Azurin is a small bacterial copper protein that carries electrons. Here is the target sequence: MTRYFALLALLISTAVAGCSAPTEKSDAPAPAATAPSSSSSAPANQVHDGRAIEITGNDTMKFSVTEIVAKPGEKLSVTLVNIGTTPKFSMGHNWLLLASGVDIQPFLVASAEAVTTDYVPRATNGGKILAATKLLGPKERDTVTFTAPTTPGRYEFLCSFPGHYQVGMRGVLIVQ

Our starting binder is a 70-residue helical miniprotein: SPSDSVEDQVRLIRRNIRRVRRKLEARGEPPEHVVKMLRAMLEVMKSSSPDLRERLFRILLRRLEHILAA

A model of the two together, with the target as the first chain:
Amino acid sequence: MTRYFALLALLISTAVAGCSAPTEKSDAPAPAATAPSSSSSAPANQVHDGRAIEITGNDTMKFSVTEIVAKPGEKLSVTLVNIGTTPKFSMGHNWLLLASGVDIQPFLVASAEAVTTDYVPRATNGGKILAATKLLGPKERDTVTFTAPTTPGRYEFLCSFPGHYQVGMRGVLIVQ
Amino acid sequence: SPSDSVEDQVRLIRRNIRRVRRKLEARGEPPEHVVKMLRAMLEVMKSSSPDLRERLFRILLRRLEHILAA
Repeated sequence: MTRYFALLALLISTAVAGCSAPTEKSDAPAPAATAPSSSSSAPANQVHDGRAIEITGNDTMKFSVTEIVAKPGEKLSVTLVNIGTTPKFSMGHNWLLLASGVDIQPFLVASAEAVTTDYVPRATNGGKILAATKLLGPKERDTVTFTAPTTPGRYEFLCSFPGHYQVGMRGVLIVQ
Repeated sequence: SPSDSVEDQVRLIRRNIRRVRRKLEARGEPPEHVVKMLRAMLEVMKSSSPDLRERLFRILLRRLEHILAA
């Protein structure tokens, strides 16, 4: 702890031998609600300069957002939040945006085989992936910032955890 | 393998899906979404080309064994 203050003050003053701490606690703090207690390990200070879109994934294998409309070349910041409670090993979620024209069934099979890389098949299919979050466990979040394709069209996004696409954990980015 | 006809693979997967349902029920966990997901994967396996079908079969078995061991 703590207090070297009491000790530093103690070295000079006998004033509060009540080891300062005894009295305190907590009804005093006008919480510096605007004064941050920023001395803790702050999260990484990432700048996300694209248009922000928050998407949740849940224990019923659904995304909260299944359609995103963007202009060609628009910068986007997609944040996925896993709001479920089931462990990552059994119910992990990610968010992958694919290039146009991807043959989905072989892509999904390769994804399911990519166990050690978050079900993201970069070794065999990396060129088909325009953006991807990490695989998330309960209450975790991740943000990916990317530039929407410049070619107008429909670009599928999905969770690549085995089986989730097949029960509807997917959507579309419409570039127009 | 010669003994792994598509019909045999489907039968094995269906048997293990029933086991997963029972295990989740015994743990007090609702099985419906997991069972629906496993059945959807099975239907894709059944309609896939032989190469994709064999890979999907292994993926499904691994997923099933994993749930059953948990």

The site on azurin combines helical stretches, around V109 and Q166, with loops bearing M61, F89 and P162. The binder faces it with its second and third helices. Every structure and binding verdict here comes from computation, not measurement.

Each mutant makes one or more swaps in the binder and is compared with the running best, initially the starting design.

## Phenylalanine at 55

Problem: Classify R55->F as affinity-enhancing, affinity-reducing or neutral toward azurin.

Solution: Predicted to be strongly affinity-reducing. R55, on helix 3, lies against target V109 and forms a salt bridge with target E113. Phenylalanine offers a greasy surface but no charge, and the mutant has no reliable docking position. Losing the bridge is a plausible cause.

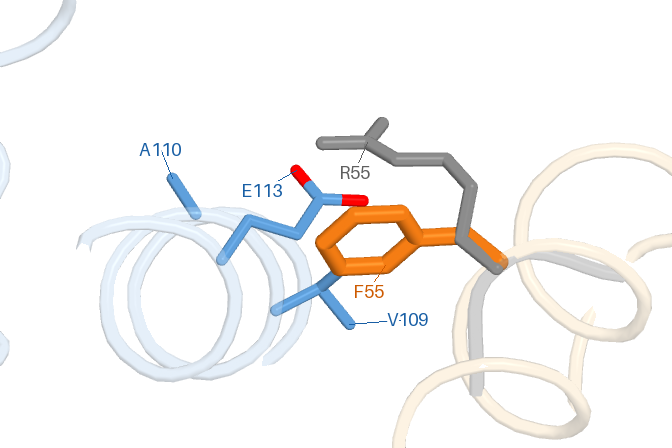
R55->F near target V109, A110 and E113, overlaid on the earlier pose, with the old side chain gray, the new one orange and target residues blue. Only one of the repeated predictions is pictured each time, with dashes for its possible hydrogen bonds; only those that persist from model to model count as bonds in the text.

## Positions 40, 52 and 55

Problem: True or false: A40->M, L52->I and R55->H together strengthen binding.

Solution: False; predicted binding gets much weaker. Originally A40 touches target Q166, and L52 touches target P106 and V109. The mutant cannot be placed confidently. Mostly uncharged histidine is a poor partner for azurin's E113, though any of the swaps could contribute.

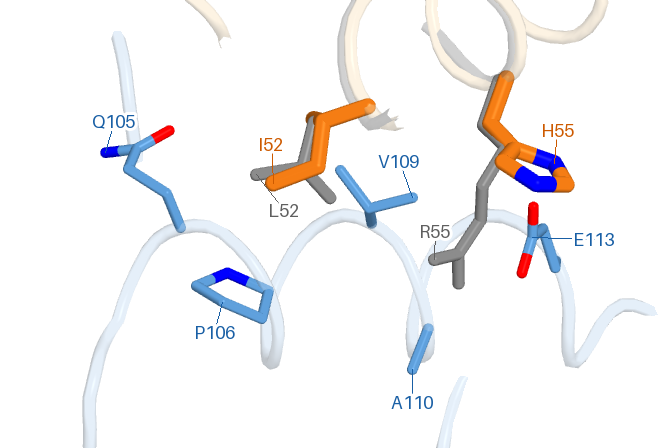
L52->I and R55->H overlaid on the earlier pose, near target P106, V109 and E113.

## Serine at 55

Problem: Say whether R55->S raises binding.

Solution: It doesn't; it sharply lowers predicted binding, leaving no dependable pose. Serine is small and polar, so phenylalanine's bulk was probably not the whole problem. Both lack arginine's long, charged reach toward target E113.

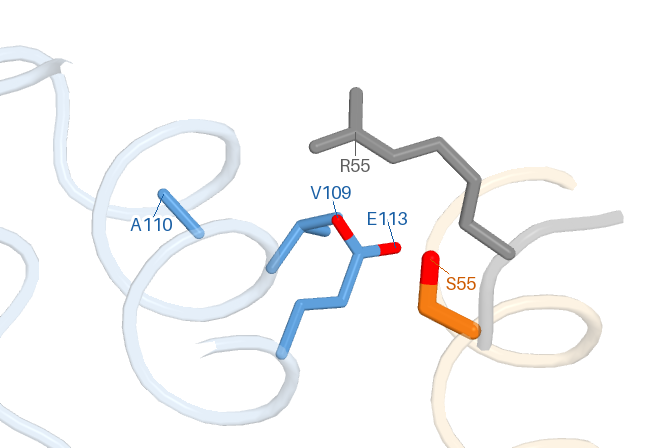
R55->S with target V109, A110 and E113.

## Phenylalanine at 37

Problem: Would M37->F help or hurt the interaction?

Solution: Hurt, and badly, in the model. M37, on helix 2, rests against target M61, G163 and V167. Phenylalanine meets M61 and H164 instead, with the binder in a different pose. A rigid ring may not fit where flexible methionine does.

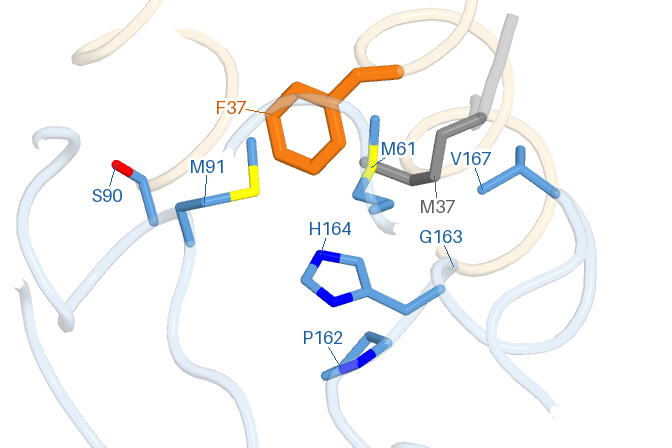
M37->F among target residues including M61, G163, H164 and V167.

## Positions 40, 55 and 59

Problem: Does combining A40->N, R55->E and I59->F reduce affinity?

Solution: Yes, predicted affinity falls steeply, and docking becomes uncertain. Glutamate puts a negative charge where arginine paired with target E113, inviting repulsion. Phenylalanine adds bulk where I59 meets target V109, A112 and E113, and asparagine enlarges the residue facing Q166. Their effects can't be separated.

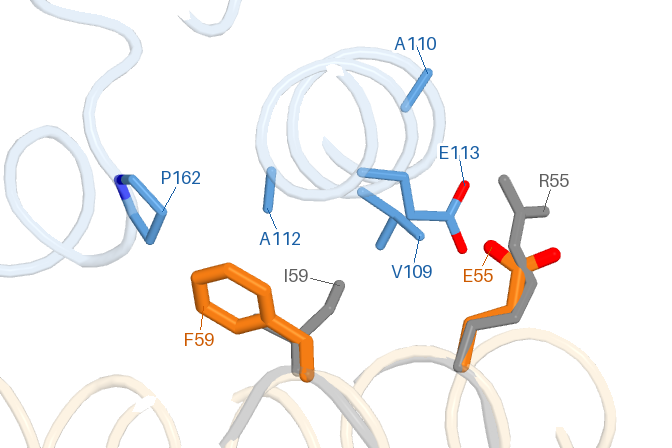
I59->F and R55->E overlaid on the earlier pose, near target V109, A112 and E113.

## Lysine at 63

Problem: Is R63->K affinity-enhancing, affinity-reducing or neutral?

Solution: Strongly affinity-reducing, by prediction. R63, on helix 3, hydrogen-bonds to the backbone of target F89 and leans on F161. Lysine bonds to the backbone of target S90 instead, and the binder shifts. The charge is unchanged, so arginine's flat tip and bonding geometry probably matter.

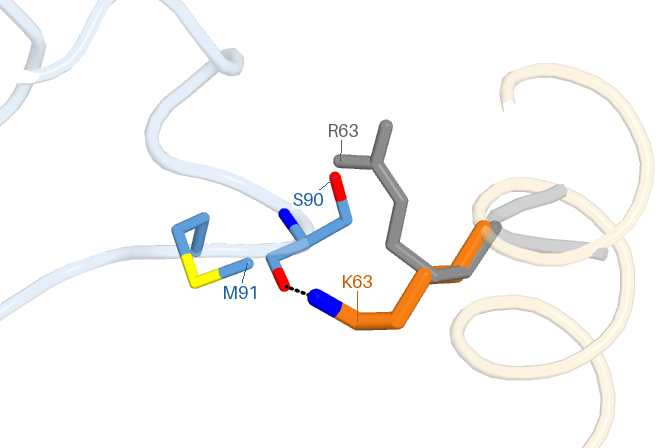
R63->K near target S90 and M91, with the old binder overlaid on the new pose.

## Valine at 59

Problem: True or false: I59->V strengthens binding.

Solution: False; predicted binding is essentially unchanged. The shorter valine keeps target A112 but lets go of V109 and E113, while binder H33 picks up target M61. This position seems to tolerate a small trim, though the swap isn't kept.

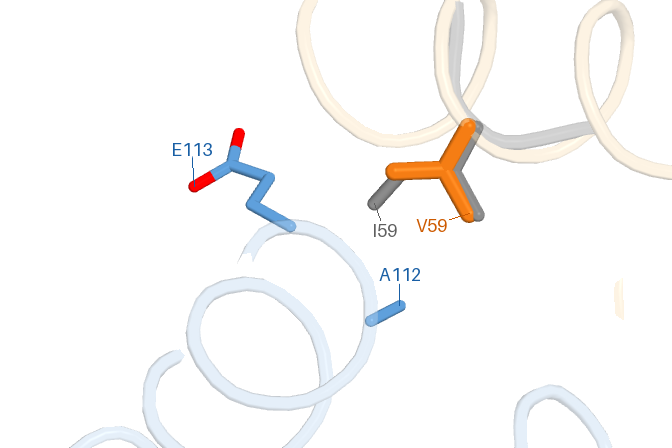
I59->V near target A112 and E113, with the old binder overlaid on the new pose.

## Positions 40, 55 and 63

Problem: Say whether the combination of A40->G, R55->G and R63->M raises binding.

Solution: It doesn't; predicted binding drops heavily, and no trustworthy pose emerges. The swaps remove the side chains that bond to target E113 and the F89 backbone, and glycines tend to loosen helices. Any of these could be responsible.

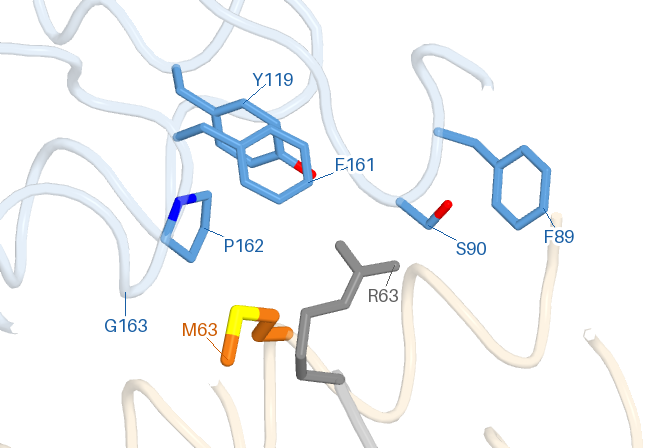
R63->M near target F89, S90 and F161.

## Positions 52, 63 and 66

Problem: Would L52->I, R63->H and H66->R together help or hurt?

Solution: They are predicted to hurt. In a shifted pose, I52 only grazes target Q105 and V109. H63 keeps target F161 but loses the F89 backbone bond, while R66 trades contact with F89 for a hydrogen bond to target Y119. That new bond apparently can't offset the other changes.

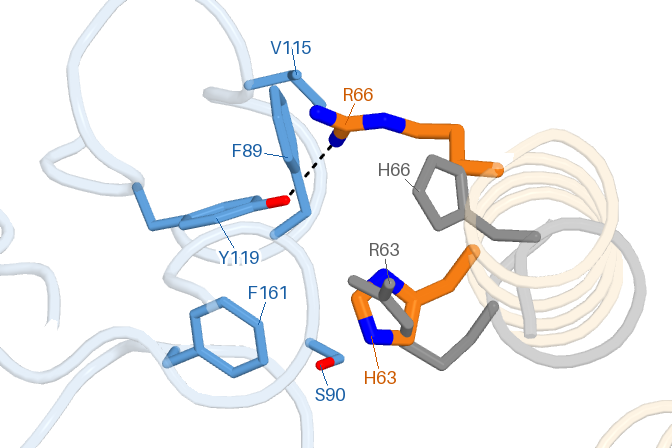
R63->H and H66->R near target F89, Y119 and F161.

## Isoleucine at 41

Problem: Does M41->I reduce affinity?

Solution: Yes, modelled affinity decreases. Both side chains touch target P162 and G163 from helix 2. Nearby, binder M37 trades target V167 for H164, and binder H33 and K36 gain contacts. None of this clearly explains the loss; isoleucine's branching near the backbone may fit awkwardly.

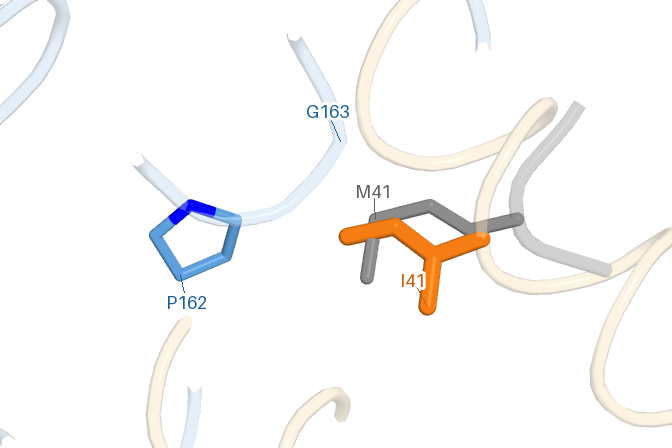
M41->I against target P162 and G163.

## Tyrosine at 55

Problem: Classify R55->Y as affinity-enhancing, affinity-reducing or neutral.

Solution: Computed to be strongly affinity-reducing. Tyrosine leaves target V109 and E113 for F89, V115 and Y119, hydrogen-bonding to the last. The binder shifts, and its M37 and M41 lose target G163. The new contacts seem a poor substitute for the salt bridge.

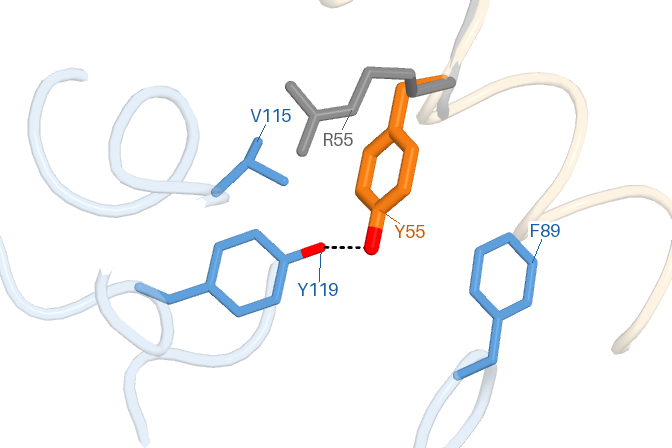
R55->Y near target F89, V115 and Y119, with the old binder overlaid on the new pose.

## Alanine at 37

Problem: True or false: M37->A strengthens binding.

Solution: True, predicted binding improves. Alanine gives up target M61 and V167 and touches only G163. Binder H33 and K36 now reach target M61, and H33 also meets D59, although helix 3 sheds contacts with target P106 and V109. Given phenylalanine's result, the likely explanation is that a small residue lets helix 2 settle better. This mutant becomes the running best.

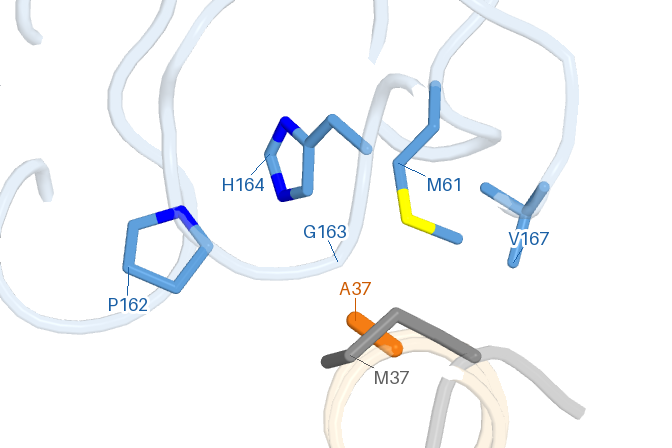
M37->A near target M61, G163 and V167.

## Positions 41, 56 and 70

Problem: Say whether adding M41->L, L56->Y and A70->W raises binding.

Solution: It does, in the prediction. Each keeps its target partners: P162 and G163 for L41, V109 for Y56, and F89 for the terminal W70. Binder E29, R62 and I67 gain target P87, V115 and S90 respectively, while binder S48 loses a hydrogen bond to Q105. The larger rings may cover more hydrophobic surface, but no single swap can take the credit. All three join A37 in the running best.

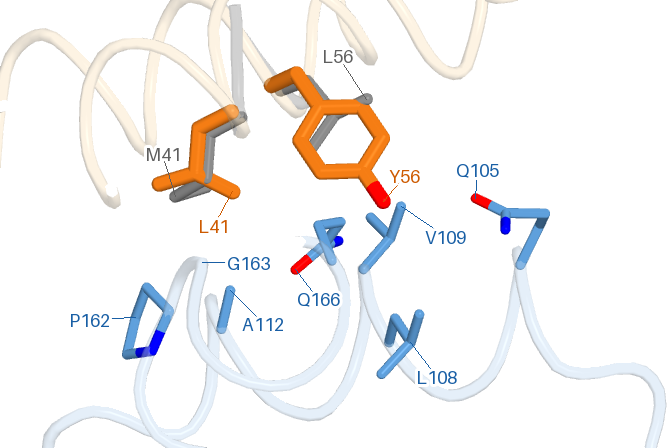
M41->L and L56->Y near target V109, P162 and G163.

## Positions 41, 52 and 59

Problem: Would L41->K, L52->R and I59->L help or hurt as a set?

Solution: The model says they hurt greatly, and the binder docks differently. K41 leaves target P162 and G163 to bond with the F89 backbone. R52 loses target V109 and finds no lasting partner, and L59 moves from target A112 and E113 to P87 and F89. Putting charges on hydrophobic contacts may be what disrupts the fit.

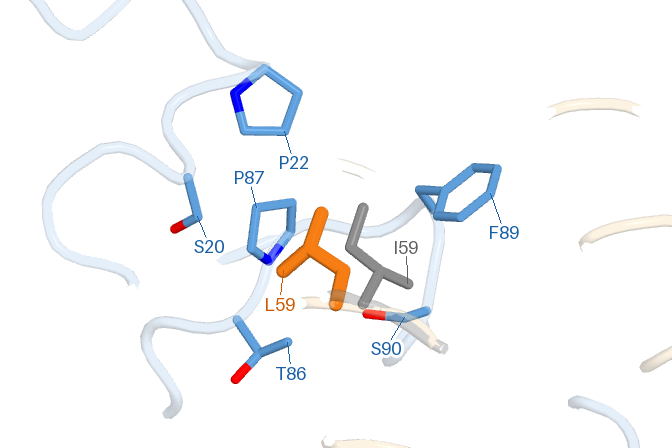
I59->L near target P87 and F89, with the old binder overlaid on the new pose.

## Positions 36, 56 and 67

Problem: Do K36->L, Y56->F and I67->R together reduce affinity?

Solution: Yes, expected affinity plunges, with no convincing pose. Beforehand, K36 touches target M61 and V167, Y56 touches V109, and I67 touches F89 and S90. The swaps remove a charge, drop a hydroxyl and put a charge beside azurin's F89. The contacts don't reveal which matters most.

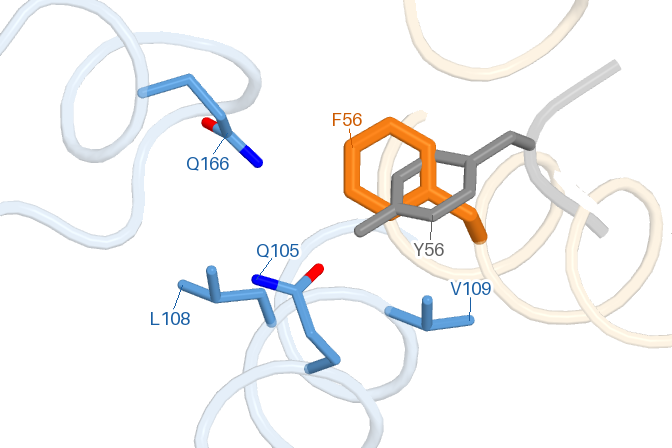
Y56->F overlaid on the earlier pose, near target Q105, L108, V109 and Q166.

## Glutamate at 36

Problem: Is K36->E affinity-enhancing, affinity-reducing or neutral?

Solution: Predicted to be neutral. Glutamate touches target M61 and V167 just as lysine does, though binder I67 loses target S90. These partners are uncharged, so the side chain's carbon stem may matter more than the sign of its charge. The running best keeps K36.

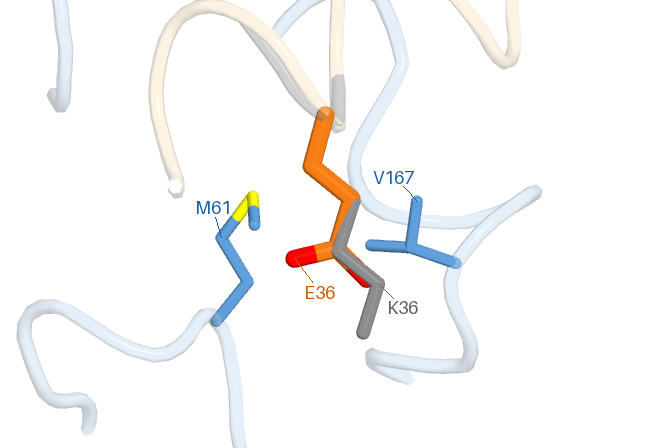
K36->E near target M61 and V167, with the old binder overlaid on the new pose.

## Positions 29, 55 and 67

Problem: True or false: E29->P, R55->F and I67->V together strengthen binding.

Solution: False; predicted binding gets far weaker, and the pose is unresolved. Proline stiffens the loop where E29 meets target P87, and valine shortens the side chain against target F89 and S90. R55->F again removes the bridge to azurin's E113, and since it was so damaging alone, it is the leading suspect.

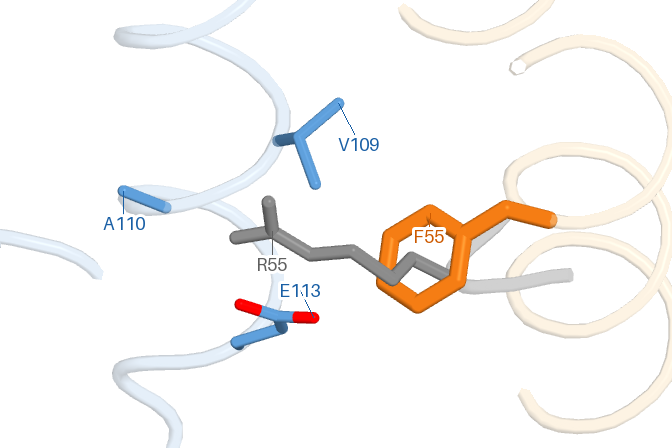
R55->F overlaid on the earlier pose, near target V109, A110 and E113.

## What azurin wants

The best design overall carries M37->A, M41->L, L56->Y and A70->W. Its modelled interface is confident, and it is predicted to bind far better than the start: SPSDSVEDQVRLIRRNIRRVRRKLEARGEPPEHVVKALRALLEVMKSSSPDLRERYFRILLRRLEHILAW

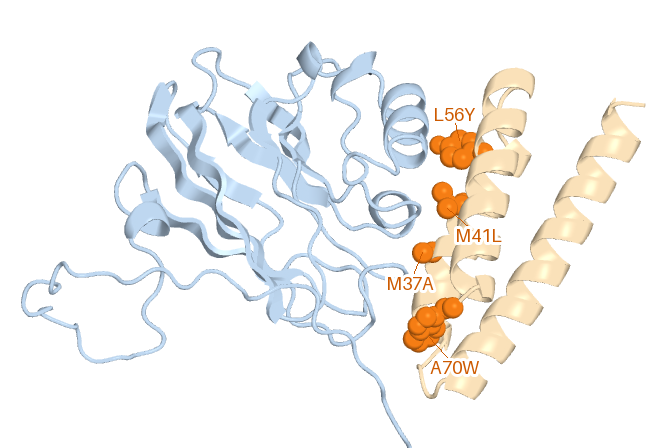
The final complex, with azurin pale blue, the binder pale orange and side chains that differ from the start as orange spheres.

The predictions favor arginine at binder position 55, paired with target E113, and at 63, bonded to the target F89 backbone. Every mutant replacing either fares worse, even with lysine at 63.

On helix 2, they favor a small residue at 37 facing target G163, and methionine or leucine over isoleucine at 41, against target P162 and G163. Position 36 accepts either charge.

Further along the binder, they favor hydrophobic side chains: L52 and Y56 on target V109, isoleucine or valine at 59 on target A112, and I67 and W70 on target F89. Apart from 59, that evidence comes only from combined swaps. The predictions argue against a bulky ring at 37, against giving up either arginine and, more tentatively, against charges at 41, 52 or 67.